Minibinder mutations against human Citron Rho-interacting kinase

The target is the PH domain of human Citron Rho-interacting kinase.

Target sequence: SLHLEGWMKVPRNNKRGQQGWDRKYIVLEGSKVLIYDNEAREAGQRPVEEFELCLPDGDVSIHGAVGASELANTAKADVPYILKMESHPHTTCWPGRTLYLLAPSFPDKQRWVTALESVVA

Starting binder sequence: MRVEVALKRAKPSSSEEEIEYVELDAILEDGREITAVQATADMALVILVLEALRQGEPELVEEIRRAAEEVRRRVEELRRAQ

Modelled complex:
């Protein structure tokens, strides 16, 4: 089964909007994306977020490139390294959510995009 | 529409090495701007198209398509000037 993991950054959001990026440990296992606060994952440790990509009524899109205007407080040099997962409104996988991931390198971004696309295809 | 092309270098937040990236700024007749930032001219052109559609400007897609070869040429010219 498919497995990929690594450090990426996710948008830091508070009640004032997006304020930057937080480093998270991201795991793709089978059809699930798991997000952890740190690398120290022990047996039984819970992710801070978990997403199932392959629900029967789900509609998840993977985008390997994003517009610079989609994100606040983001260095332009980072934009080429950003991918996006988008759950269309009214799906059950994670309704109305967009998840941006900032990869540490372009090859890493391409690996993640390829893996995610294979899961949702 | 007018497209401004820039070739820039900067370190991404996750890398100790600089990358080269392309910035395209499409300036519309009414003064609005559509900006695309990507690793290559072709990726940036795709983003311009997608953003034009998102802003309800589908007529710009053909203008961007017609500008594509000149954008690629200008990126190569800028690269050689460095």
């Amino acid at each position: 089964s498919l497995h990929l993991e690594g450090w990426m950054k996710v948008p830091r959001n508070n009640k004032r909007g997006q304020q930057g990026w937080d480093r998270k440990y991201i795991v793709l296992e089978g059809s699930k994306v798991l997000i952890y606060d740190n690398e120290a994952r022990e047996a039984g440790q819970r992710p801070v977020e978990e997403f199932e990509l392959c629900l029967p009524d789900g509609d998840v899109s993977i985008h390997g490139a994003v517009g610079a205007s989609e994100l606040a407080n983001t260095a332009k040099a980072d934009v080429p390294y950003i991918l996006k997962m988008e759950s269309h409104p009214h799906t059950t996988c994670w309704p109305g959510r967009t998840l941006y991931l900032l990869a540490p390198s372009f090859p890493d971004k391409q690996r993640w995009v390829t893996a995610l696309e294979s899961v949702v295809a | 529409m007018r497209v401004e092309v820039a070739l820039k270098r900067a370190k991404p937040s996750s890398s100790e090495e600089e990358i080269e990236y392309v910035e395209l700024d499409a300036i519309l007749e009414d003064g609005r701007e559509i900006t695309a930032v990507q690793a290559t001219a072709d990726m940036a052109l795709v983003i311009l198209v997608l953003e034009a559609l998102r802003q309800g400007e589908p007529e710009l897609v053909e203008e961007i398509r017609r500008a594509a070869e000149e954008v690629r040429r200008r990126v190569e010219e800028l690269r050689r000037a460095q």

All structures here are predicted, and each outcome is computed from their interfaces rather than measured.

1. What does Ser13Arg do in a loop of the binder? It is predicted to be strongly deleterious, so the starting design remains the baseline. Ser13 hydrogen-bonds to target Lys9 and Asp78 and also makes a backbone hydrogen bond to Asp78. With arginine, the binder cannot be placed reliably, which suggests that this polar site suits a short side chain.

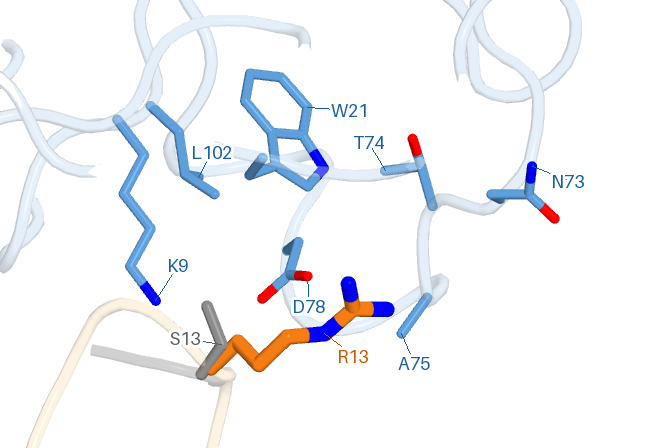
Ser13Arg, with the old side chain in gray, the new one in orange and target residues, including Lys9, Trp21 and Asp78, in blue. Dashes in these pictures mark polar contacts in a single prediction; the text counts only contacts that most of the models share.

2. How does Arg54Lys fare in the binder's first helix? The modelled interface improves, and this candidate becomes the baseline. Arg54 only grazes target Ser69, while lysine grazes both Ser69 and Glu70. A positive charge near that acidic side chain may help, though such light contacts make the explanation tentative.

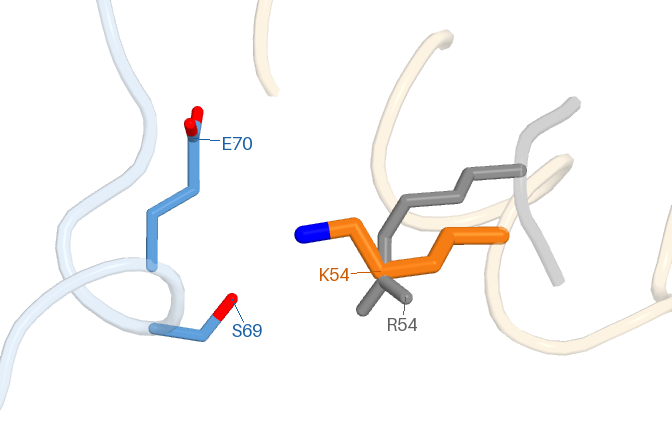
Arg54Lys beside target Ser69 and Glu70.

3. What follows from the loop mutation Ser14Met? It is predicted to be neutral and is not kept. Serine rests against target Pro104, and the longer, nonpolar methionine also reaches Trp7, Met8, Lys9 and Leu102. Covering more of the target brings no evident gain here.

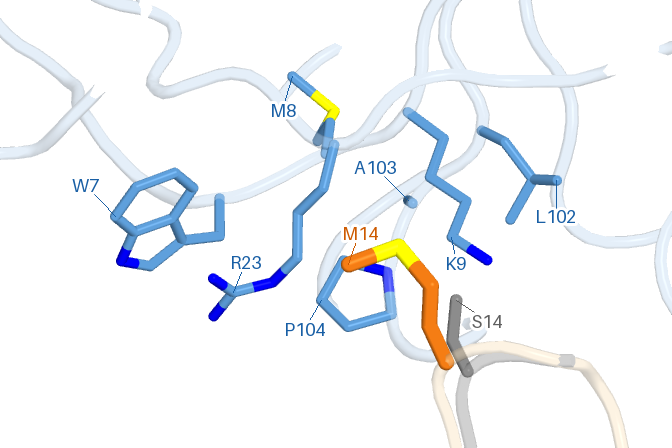
Ser14Met with target Trp7, Met8, Lys9, Leu102 and Pro104.

4. What happens with Met43Glu in the first helix? The modelled interface deteriorates, and the baseline stands. Methionine lies against target Phe106, which glutamate scarcely reaches. A charged carboxylate is probably a poorer partner for that aromatic ring, and new contacts from binder Ser13 and Ser14 do not make up the difference.

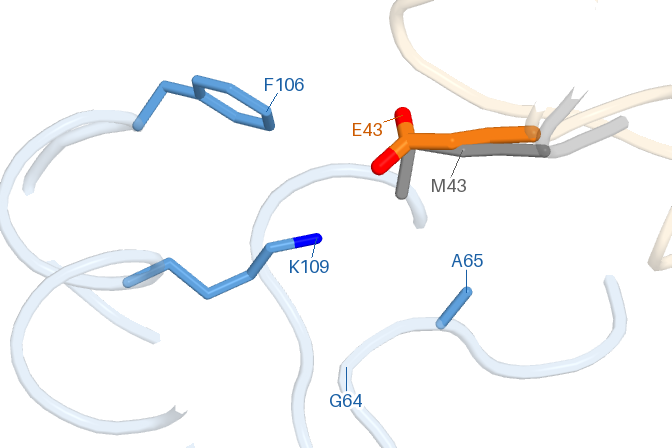
Met43Glu near target Phe106 and Lys109.

5. How does the binder's second strand take Ile19Met? The modelled interface holds about level, so isoleucine stays. Methionine keeps the contact with target Tyr81 but trades Ala77 for Ser105. Nearby, binder Ser13 and Ser14 gain contacts with target Lys9, Leu102 and Ala103 while losing Pro104, and these exchanges may cancel out.

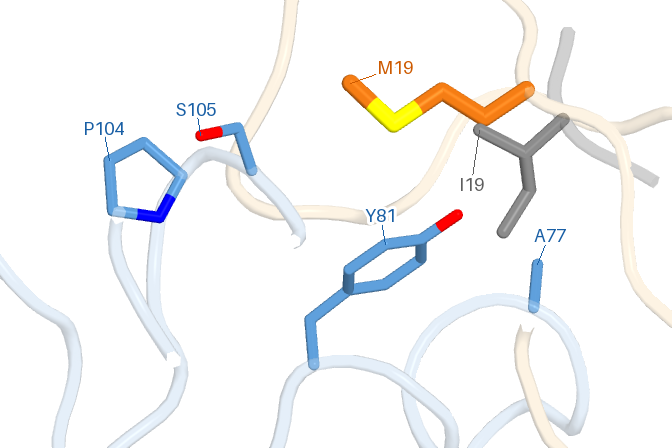
Ile19Met among target Ala77, Tyr81 and Ser105.

6. What is the effect of Ala39Arg, in the loop after the third strand? The prediction is neutral, leaving the baseline as it is. Arginine retains alanine's contact with target Phe106 and adds Pro80, while binder Val37 gains packing against target Val79. Binder Lys54 forms a salt bridge with target Glu70 but also nears the target's positive Lys84, possibly offsetting the gains.

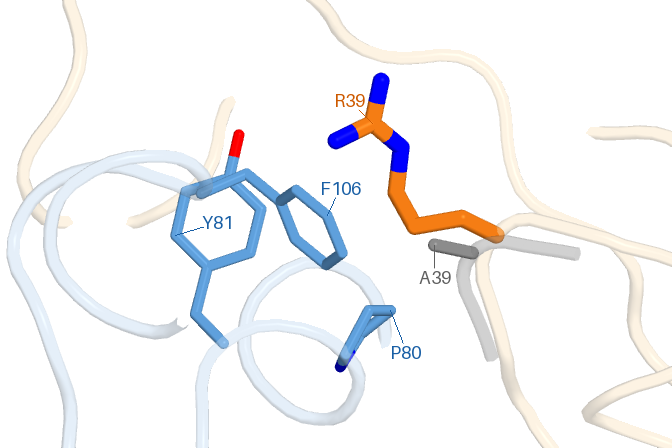
Ala39Arg with target Pro80, Tyr81 and Phe106.

7. What comes of Tyr21Phe + Met43Arg + Glu51Asp? The modelled interface deteriorates sharply, and none is kept. On the second strand, Phe21 preserves tyrosine's packing against target Lys76 and Ala77. In the helix, Arg43 still meets target Phe106 but brings positive charge near target Lys109, and the shorter Asp51 loses a hydrogen bond to target Ser69. Either could hurt, but the mutations' effects cannot be separated.

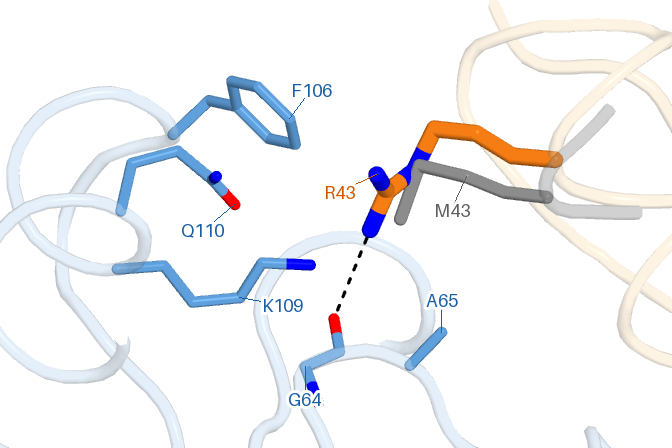
Met43Arg near target Phe106, Lys109 and Gln110.

8. How does Ser14Met + Ala39Arg + Gln55His compare with the baseline? It is predicted to be beneficial, and all three mutations are carried forward. Met14 extends from target Pro104 to Trp7, Met8, Lys9 and Leu102, Arg39 adds target Pro80, and binder Val37 gains target Val79. Helix position 55 has no stable target contact before or after. The first two mutations are each neutral alone, so small packing gains may add up, but a contribution from His55 cannot be excluded.

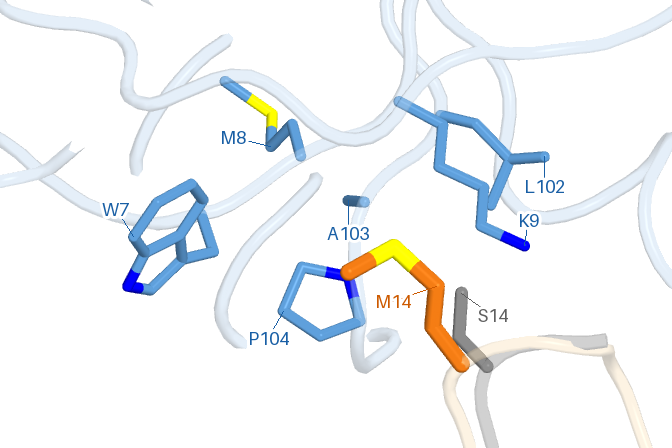
Ser14Met beside target Trp7, Met8, Lys9, Leu102 and Pro104.

9. What does Ser13Arg do on this baseline? It is again predicted to be strongly deleterious, and serine stays. Arginine keeps the backbone hydrogen bond to target Asp78, adds a salt bridge to it, and lies against target Lys9, Trp21 and Leu102. However, serine's other hydrogen bonds disappear, and binder Met14 loses target Trp7. Crowding and repulsion from target Lys9 plausibly outweigh the new salt bridge.

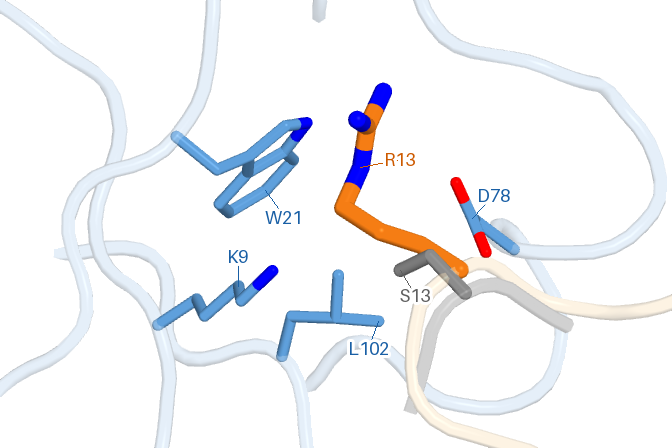
Ser13Arg among target Lys9, Trp21, Asp78 and Leu102.

10. What happens when the third strand carries Thr35Leu + Val37Leu + Gln38Tyr? The modelled interface deteriorates greatly, and the candidate is dropped. In the baseline, Thr35 skims target Ala68 and Lys76, Val37 sits against target Lys76, Val79 and Pro80, and Gln38 hydrogen-bonds to the backbone of target Val66. The mutant has no dependable placement. The larger side chains may not fit, though none can be singled out.

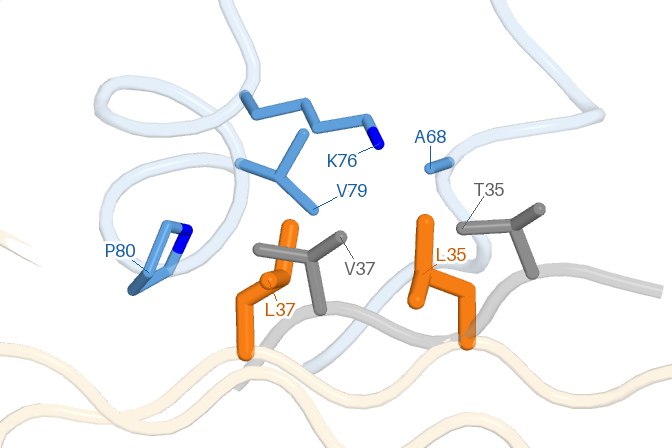
Thr35Leu + Val37Leu with target Ala68, Lys76, Val79 and Pro80.

11. Where does Glu51Ser in the first helix leave the design? The modelled interface is essentially unchanged, and the baseline is retained. Glu51 now sits near the similarly charged target Glu70, whereas serine makes no lasting contact. Removing that apparent repulsion brings no clear benefit.

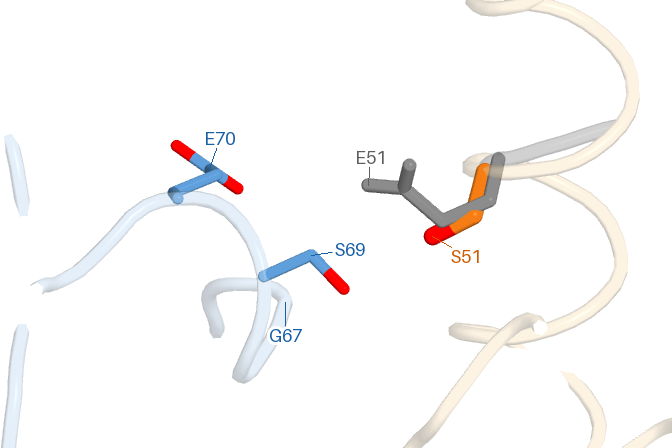
Glu51Ser near target Gly67, Ser69 and Glu70.

12. What about Ile47Met in the same helix? This mutation is predicted to be neutral and is not adopted. Isoleucine contacts target Ala65, methionine reaches Val66 as well, and binder Val37 picks up target Ala68. This nonpolar patch seems to accept either hydrophobic side chain.

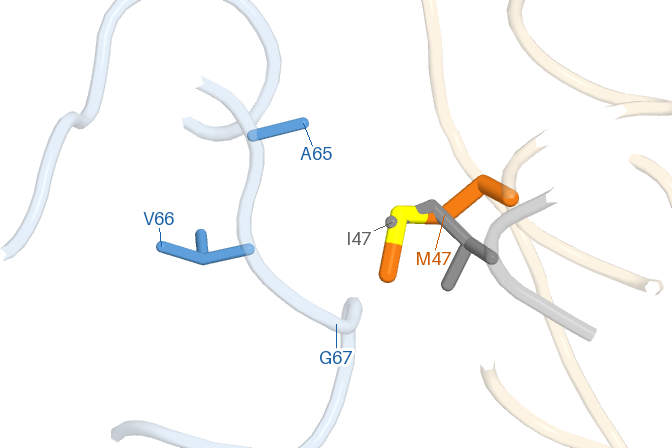
Ile47Met beside target Ala65, Val66 and Gly67.

13. How does Glu51Gln fare? The prediction is strongly deleterious, so glutamate remains. Glutamine removes the negative charge near target Glu70 and finds no consistent partner. The binder shifts, gaining contacts with target Ala68 and Tyr81 but losing Gln38's backbone hydrogen bond to target Val66, Glu23's packing against target Lys76 and Ile47's against target Ala65. Serine removes the same charge harmlessly, so the local contacts do not explain the shift.

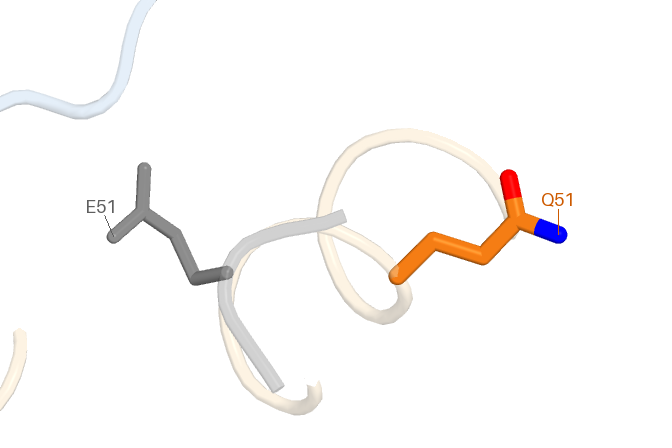
Glu51Gln, with the old binder laid onto the new pose and no target residue near enough to draw.

14. What does Ser13Lys do in the loop? The modelled interface deteriorates severely, and the baseline holds. Lysine forms a salt bridge with target Asp78, keeps the backbone hydrogen bond, and presses against target Lys9, Trp21 and Leu102. Like arginine, it gives up serine's other hydrogen bonds, suggesting that a long positive side chain cannot replace the small hydroxyl.

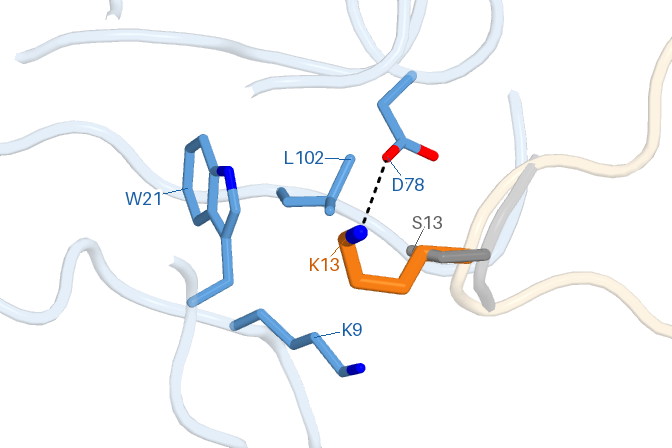
Ser13Lys among target Lys9, Trp21, Asp78 and Leu102.

15. What results from Thr35Tyr + Gln38Tyr + Ile47Met? The combination is predicted to be strongly deleterious and is discarded. Tyr35 meets target Ala68 and Lys76 more fully than threonine, but the binder moves. Tyr38 loses the hydrogen bond to target Val66 and only brushes Pro80, Met47 has no stable contact, and binder Glu23 loses its salt bridge to target Lys76. Since Ile47Met alone is neutral, one or both bulky tyrosines are the likelier cause.

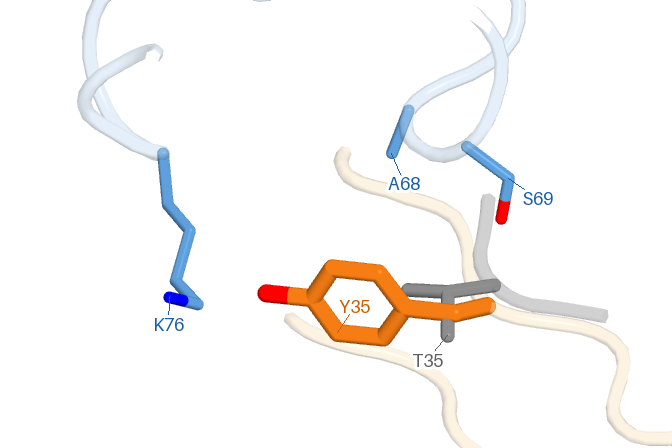
Thr35Tyr with target Ala68, Ser69 and Lys76.

16. What is the effect of Ile19His on the second strand? It is predicted to be beneficial and joins the baseline. Isoleucine lies against target Tyr81, while the more polar histidine makes only glancing contact with it. The contacts do not account for this improvement.

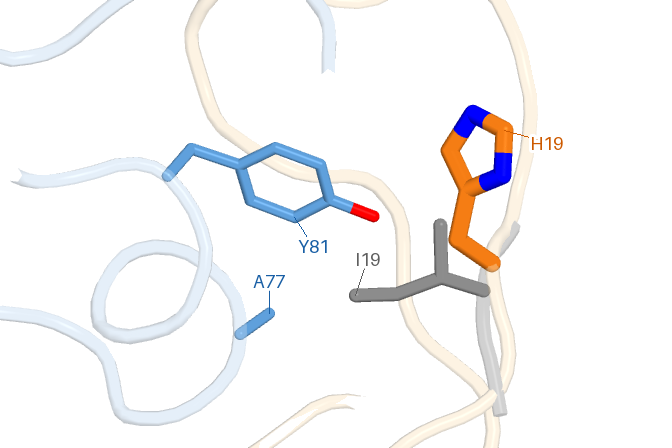
Ile19His beside target Ala77 and Tyr81.

17. How does the loop respond to Met14Glu? The modelled interface deteriorates steeply, so methionine is kept. Glutamate forms salt bridges with target Lys9 and Arg23 but loses Trp7 and Met8, while binder His19 and Arg39 gain hydrogen bonds to target Tyr81. Serine is tolerated without methionine's extra packing, so the cost may lie in drawing a charge out of water onto a partly nonpolar patch.

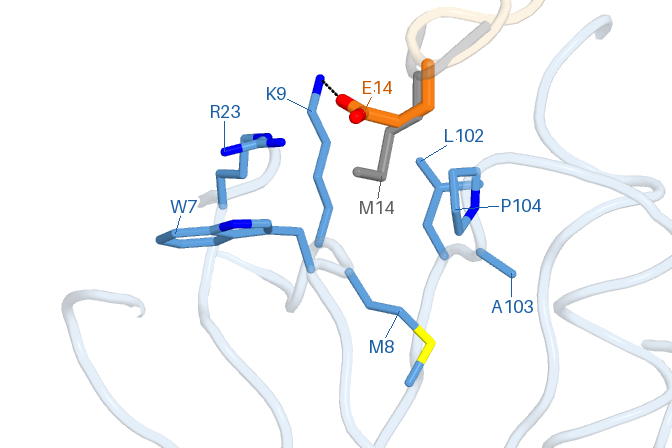
Met14Glu with target Trp7, Met8, Lys9, Arg23 and Pro104.

18. What does the neighboring mutation Ser15Ala do? It is predicted to be neutral, and the baseline is unchanged. Both side chains only skim target Pro104, although binder His19 settles against target Tyr81 in the mutant. The hydroxyl at this loop position appears to matter little.

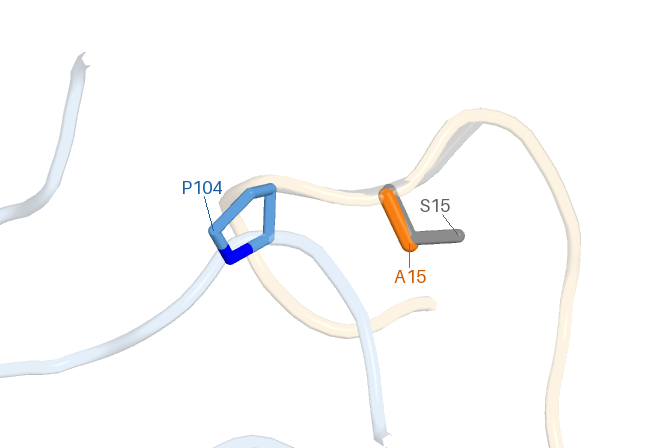
Ser15Ala near target Pro104.

The best design overall is candidate 16, which carries Ser14Met + Ile19His + Ala39Arg + Arg54Lys + Gln55His. Its modelled interface is greatly improved over the start and is predicted with confidence.

Final binder sequence: MRVEVALKRAKPSMSEEEHEYVELDAILEDGREITAVQRTADMALVILVLEALKHGEPELVEEIRRAAEEVRRRVEELRRAQ

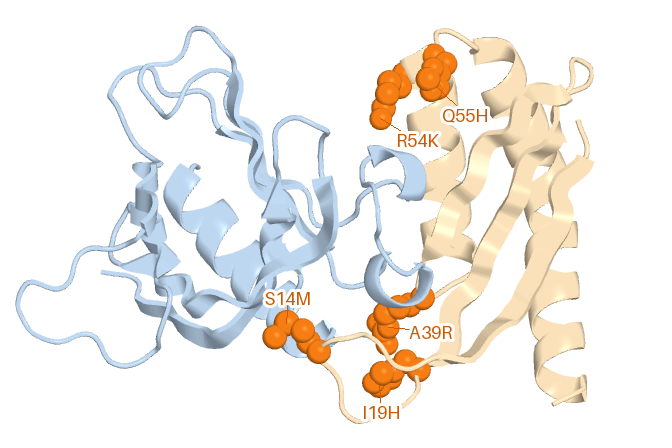
The whole final complex, with the target in pale blue, the binder in pale orange and side chains that differ from the start as orange spheres.

Against this target, the predictions favor a binder loop with a small hydrogen-bonding Ser13 facing target Lys9 and Asp78. It is flanked by Pro12 against target Tyr81 and an uncharged residue at 14, where methionine covers target Trp7, Met8, Lys9 and Pro104. On the binder's strands, aromatic Tyr21, acidic Glu23 and compact, nonpolar Val37 surround target Lys76, while Gln38 hydrogen-bonds to the backbone of target Val66. Binder Arg39 lies across target Pro80, Tyr81 and Phe106, and either isoleucine or methionine at 47 suits target Ala65 and Val66. Binder His19 and Lys54 are also favored despite their light contacts, whereas Met14, Arg39 and His55 show a benefit only as a group.

The predictions disfavor long positive side chains at binder position 13 and glutamate at 14, even though they form salt bridges. They also argue against glutamate at 43, glutamine at 51 and enlarging several third-strand side chains at once.